Client: Which surface of the target does this binder cover?

Consultant: The target is an HTH arsR-type domain-containing protein. The binder, a 72-residue minibinder with two helices, lies across a mostly helical face that mixes hydrophobic, polar and charged side chains, and reaches a neighboring loop.

Client: Here is the target sequence: MSRPLYQLKAEFFKTLGHPARIRVLELLSQREHAVAEMLPEVGIEATNLSQHLALLRRAGLVATRKEGSNVYYSLTSPQVAELLAVARAILTGVLSGQVELLEDLRTAASSVVATGQATDMPDSASGGH

And the starting binder: SESPAERAGEAFWAEMDRLSALILESEAELKRLVAERGGTPEDERRIERVRRRIARLRRRQQLLVSRWRAAQ

Structure prediction before any mutation:
Amino acid sequence: MSRPLYQLKAEFFKTLGHPARIRVLELLSQREHAVAEMLPEVGIEATNLSQHLALLRRAGLVATRKEGSNVYYSLTSPQVAELLAVARAILTGVLSGQVELLEDLRTAASSVVATGQATDMPDSASGGH
Amino acid sequence: SESPAERAGEAFWAEMDRLSALILESEAELKRLVAERGGTPEDERRIERVRRRIARLRRRQQLLVSRWRAAQ
Repeated sequence: MSRPLYQLKAEFFKTLGHPARIRVLELLSQREHAVAEMLPEVGIEATNLSQHLALLRRAGLVATRKEGSNVYYSLTSPQVAELLAVARAILTGVLSGQVELLEDLRTAASSVVATGQATDMPDSASGGH
Repeated sequence: SESPAERAGEAFWAEMDRLSALILESEAELKRLVAERGGTPEDERRIERVRRRIARLRRRQQLLVSRWRAAQ
């Protein structure tokens, strides 16, 4: 069975497409963690964290090792951390551009007689989250 | 050597992980069965069987968490 790479990429990004899973990967980019260490940092219920970790492990993004009484999670590749850094860089650029656009619109509104200035900007610019 | 609290914590997380892996596998199976559903009674029985298994596994997780919290 062979699936086109773009479908595999889509499934990969769907795996990343949850705030709790992103937070887990961010923590693991710093160092390996026991589940008990991650729980307060992610701030979700224990069953939900366990499910997200199982999904990340099945996707090959995290691996486990046992040390005494603890199971530690780690990233399977430094490329996962690199991917998160690239995503951060892209979002930084997008958000910076939104700030510049809003400043341009505010400046243009000040230069033009905008007697109906109560017209609010649409919130569509928040899509970067 | 491990303390009793550390051993209990390991047992809790190990069982949680085991149940989560089984749930994930069963959910993948359910997704395939629903996508390939032909509308026959046999298809519906297979789907219902997998749904019941998922429900049992989730109940076991909930009970495990409840016992864990009571022991804290």

How should I read the comparisons?

Consultant: All structures and binding effects here are computed, with no experimental test. Each design makes substitutions in the incumbent, the best binder so far.

Client: What do E6N and M16Y do together?

Consultant: Binder E6 has no steady contact, while M16 rests against target T47 and S50. The pair underperforms in silico and has no reliable pose. Tyrosine may be too bulky there, though its effect isn't isolated.

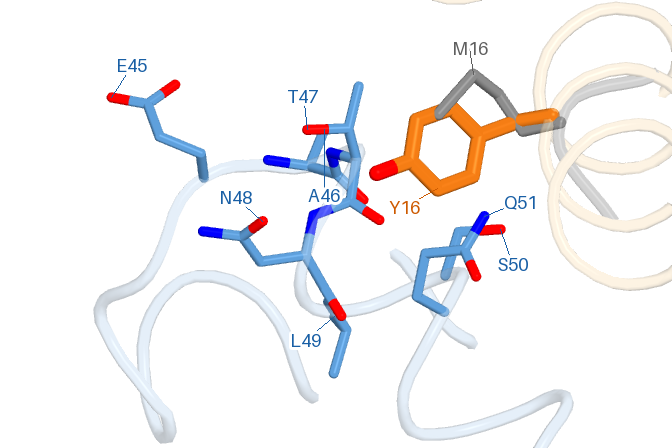
M16Y is overlaid on the starting pose near target T47 and S50, with the old side chain gray, the new one orange and target residues blue. Each close-up shows one of several predicted models, with close polar atoms joined by dashes; the text goes by what most predictions agree on, which may be fewer bonds.

Client: What about R69G, which removes a salt bridge to target E45?

Consultant: It is predicted to be harmful, and the binder's placement becomes uncertain. Losing the charge pair probably matters, and glycine may also loosen the second helix.

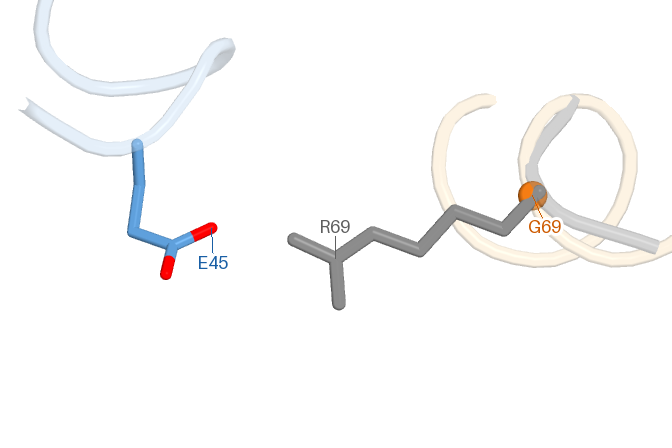
R69G is overlaid on the starting pose beside target E45.

Client: And W13Y with L24I?

Consultant: Binder W13 covers target V35, L39 and A46, and L24 meets target A54, L55 and R58. This design underperforms in silico, without a dependable pose. Tyrosine may cover the hydrophobic patch less fully, but either substitution could be responsible.

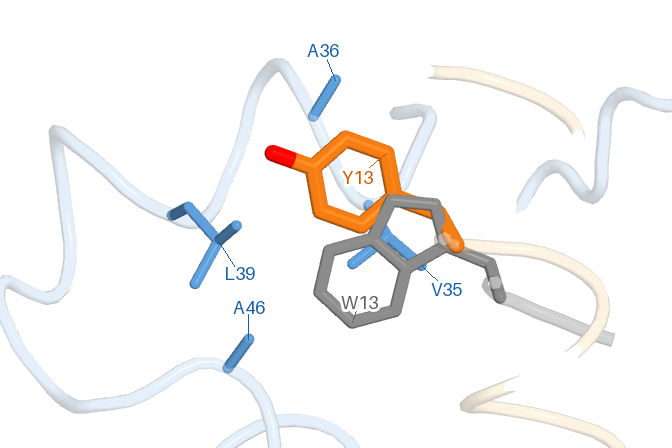
W13Y is shown with target V35, A36, L39 and A46.

Client: How do V65A and R69L fare?

Consultant: Binder V65 grazes target T47, and R69 pairs with target E45. Together they are predicted to impair binding. No clear pose emerges, but leucine, like glycine, cannot form the salt bridge, which suggests a shared cause.

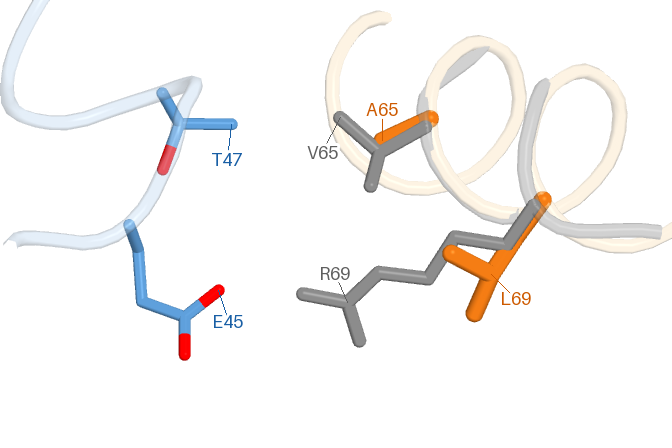
R69L and V65A are overlaid on the starting pose near target E45 and T47.

Client: Binder D17 forms a salt bridge with target R57 and a hydrogen bond with target Y73. What happens with D17M?

Consultant: It outperforms the start in silico and becomes the incumbent. Methionine lies against target S50, L53 and A54, and binder M16 gains contact with target A46, although binder Q61 loses its hydrogen bond to target Q51. Nonpolar packing seems worth more here than aspartate's polar contacts.

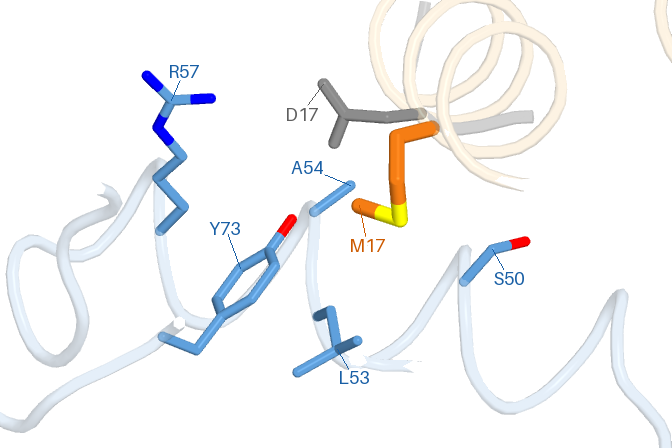
D17M is shown among target S50, L53, A54, R57 and Y73.

Client: What comes of adding E10S, E25L and A28E?

Consultant: Binder E10 leans on target S69, while E25 and A28 brush target R58. The combination is predicted to be very harmful. With no trustworthy pose, the contacts don't explain why.

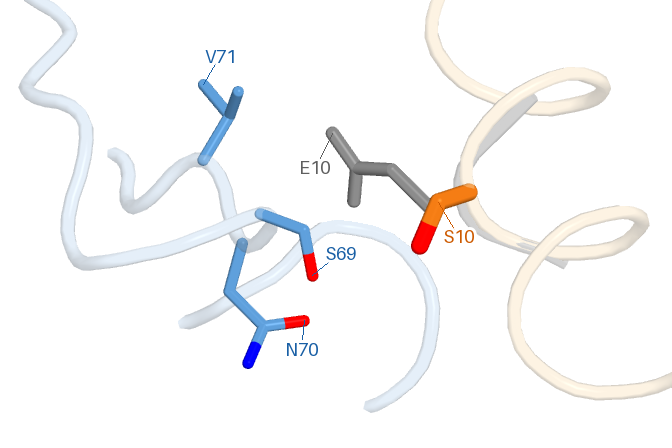
E10S is overlaid on the incumbent's pose near target S69, N70 and V71.

Client: And E2P with W13E?

Consultant: Binder E2 hydrogen-bonds to target S69, and W13 spans target V35, A36, L39 and A46. The design underperforms badly in silico and cannot be placed reliably. A charge on that hydrophobic patch is a plausible cause, though proline may contribute.

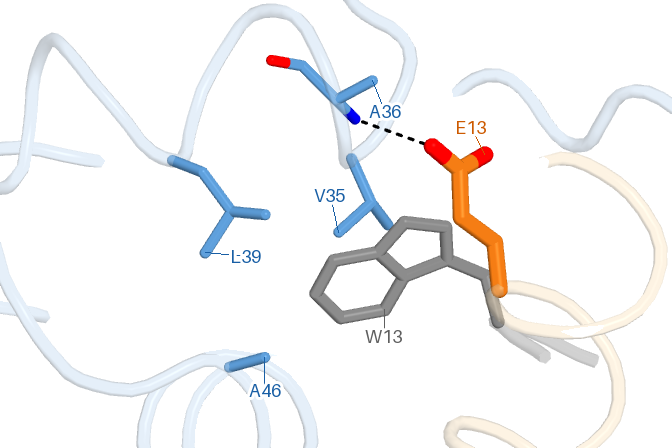
W13E is shown against target V35, A36, L39 and A46.

Client: What about E10K, F12D and S20A?

Consultant: Binder E10 touches target S69, F12 skims target A46, and S20 hydrogen-bonds to target S50 and Q51. The set is predicted to impair binding. The lysine bonds to the backbone of target G68, the alanine stays against target Q51, and the aspartate has no steady partner. Binder W13 shifts from target L39 and A46 toward S50, L53 and Y73, which may account for the loss.

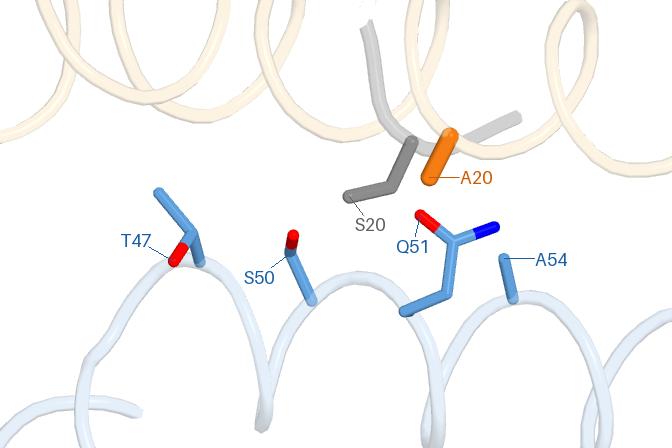
S20A is shown with target T47, S50, Q51 and A54.

Client: How about S20L and E25Y?

Consultant: Binder S20 sits against target S50 and Q51, whereas E25 hardly reaches target R58. These substitutions are predicted to impair binding severely, and the pose is unresolved. Leucine may not fit the serine's space.

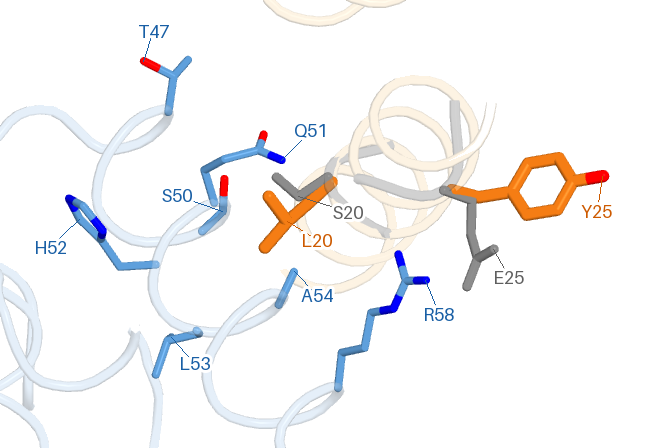
S20L and E25Y are overlaid on the incumbent's pose near target S50, Q51 and R58.

Client: What do E2Q and M16R give?

Consultant: Binder E2 bonds to target S69, and M16 lies over target A46, T47 and S50. In silico the design greatly underperforms the incumbent, with no convincing pose. Burying arginine's charge could be costly, although two residues change at once.

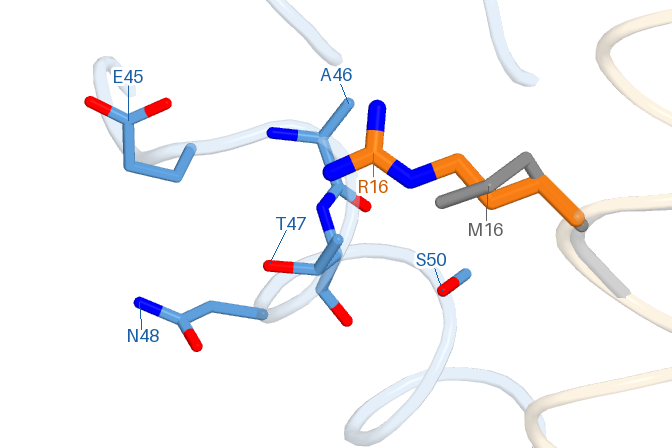
M16R is overlaid on the incumbent's pose near target A46, T47 and S50.

Client: And M17N with L24E?

Consultant: Binder M17 contacts target S50, L53 and A54, and L24 contacts target A54, L55 and R58. This pair is predicted to be very harmful. The new contacts are uncertain, but making both side chains polar probably sacrifices hydrophobic packing.

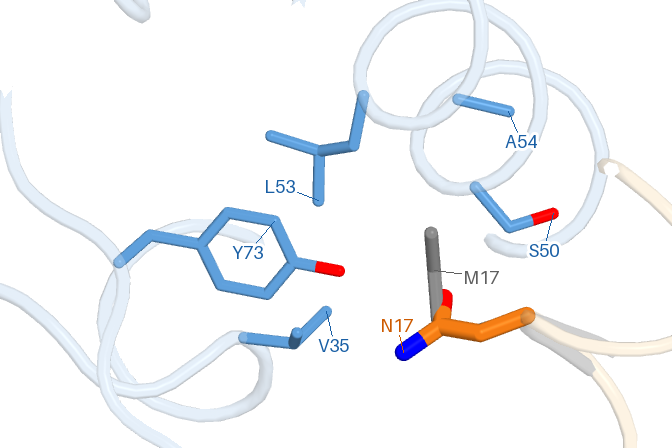
M17N is overlaid on the incumbent's pose near target S50, L53 and A54.

Client: What does S20N do alone, in place of the serine bonded to target S50 and Q51?

Consultant: It underperforms by a wide margin in silico, leaving no credible pose. Asparagine can also hydrogen-bond, so its extra size is the likelier problem, consistent with the leucine design.

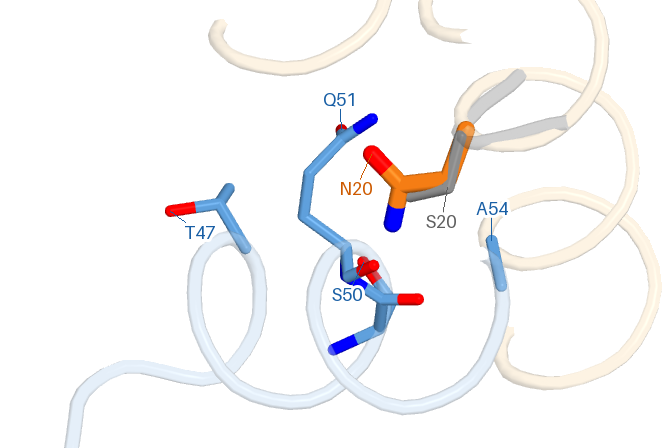
S20N is overlaid on the incumbent's pose beside target S50 and Q51.

Client: What about E2K, S20A and A21E?

Consultant: Binder E2 bonds to target S69, S20 bonds to target S50 and Q51, and A21 just reaches target A54. The design strongly outperforms the incumbent in silico, and all three substitutions carry forward. The glutamate rests on target A54 and forms salt bridges with R57 and R58, the alanine fits against target S50, and the lysine brushes the target's S69 loop. The salt bridges are a likely reason, but no substitution is isolated, and S20A also appears in a design that underperforms.

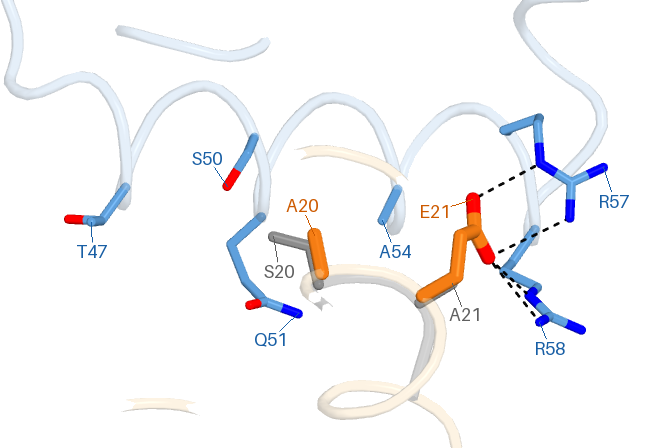
S20A and A21E are shown with target S50, Q51, A54, R57 and R58.

Client: How do L24V and V65A fare?

Consultant: Binder L24 meets target A54, L55 and R58, and V65 lightly touches target A46 and T47. The pair is predicted to be helpful, giving a new incumbent. Valine keeps leucine's partners, and alanine still grazes target T47. Binder E21 now also packs against target R57, and binder Q61 bonds to target Q51 again. Smaller side chains may let the helices settle closer, though the credit can't be divided.

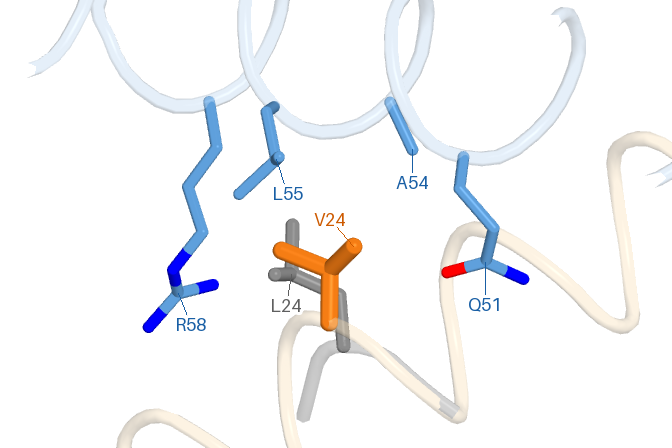
L24V is shown beside target A54, L55 and R58.

Client: And K31Y, where the lysine only brushes target E11?

Consultant: It is predicted to be harmless but brings no gain, so the incumbent keeps its lysine. Tyrosine finds no lasting contact, suggesting a peripheral position.

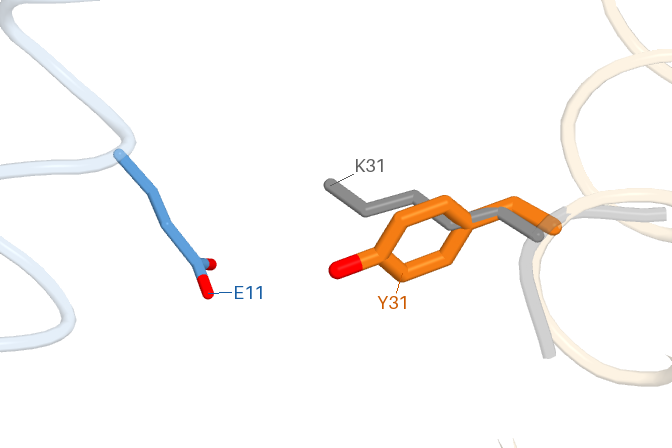
K31Y is shown near target E11.

Client: What does W13Q do where tryptophan covers target V35, A36, L39 and A46?

Consultant: On its own, it is predicted to impair binding sharply. Glutamine only skims target V35, A36 and L39. Binder E10 also loses its packing against target S69, and binder Q61 its hydrogen bond to target S50. The large ring appears to anchor the surrounding interface.

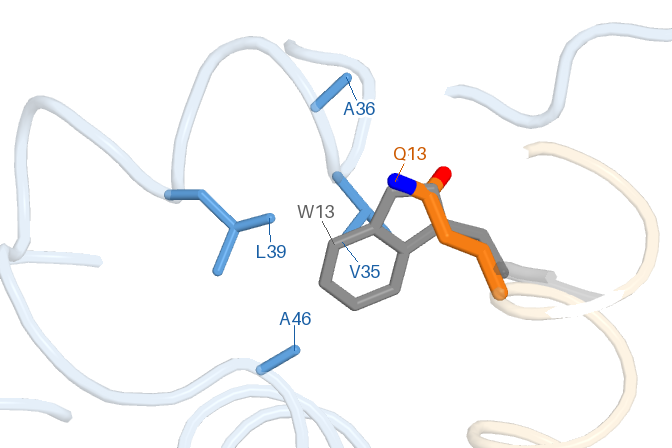
W13Q is shown with target V35, A36, L39 and A46.

Client: What about E10R, M16Y and E21A?

Consultant: Binder E10 bonds to target S69, M16 rests on target A46 and T47, and E21 pairs with target R57. The design underperforms heavily in silico, with no reliable placement. Losing the salt bridge and crowding position 16 could both contribute.

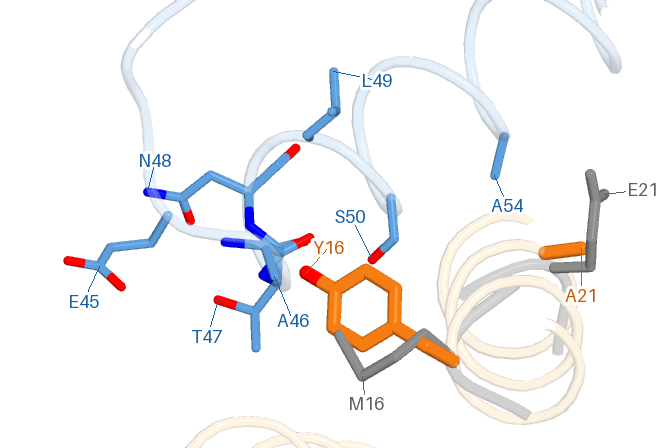
E21A and M16Y are overlaid on the incumbent's pose near target A46, T47, S50 and A54.

Client: Which design is best overall?

Consultant: The one carrying E2K, D17M, S20A, A21E, L24V and V65A. It far outperforms the start in silico, and its interface is modeled with confidence. Its sequence is: SKSPAERAGEAFWAEMMRLAELIVESEAELKRLVAERGGTPEDERRIERVRRRIARLRRRQQLLASRWRAAQ

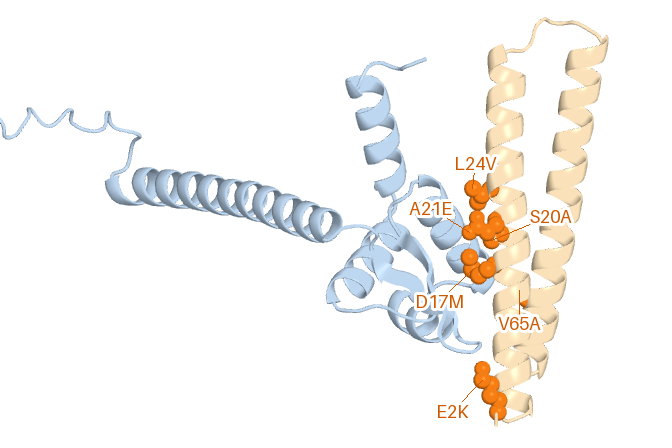
The final complex shows the target in pale blue and the binder in pale orange, with side chains that differ from the start as orange spheres.

Client: So what does this target want from a binder?

Consultant: The predictions favor a hydrophobic stripe along the binder's first helix. Tryptophan at 13 covers target V35, A36, L39 and A46. Methionine at 16 meets target A46 and T47, and methionine at 17 meets target V35, S50 and L53. Position 20 should stay small against target S50 and Q51, and a compact nonpolar residue such as valine at 24 suits target A54 and L55.

Around that stripe, they favor polar partners: binder E21 for target R57, binder R69 for target E45, binder Q61 for target S50 and Q51, and binder K2 and E10 for target S69. Single substitutions support the preferences at 13, 17, 20 and 69, while the rest depend on combined changes or modeled contacts.

The predictions argue against replacing the tryptophan, enlarging position 20 or removing the arginine at 69. Less directly, they disfavor tyrosine or arginine at 16 and charged side chains within the hydrophobic stripe.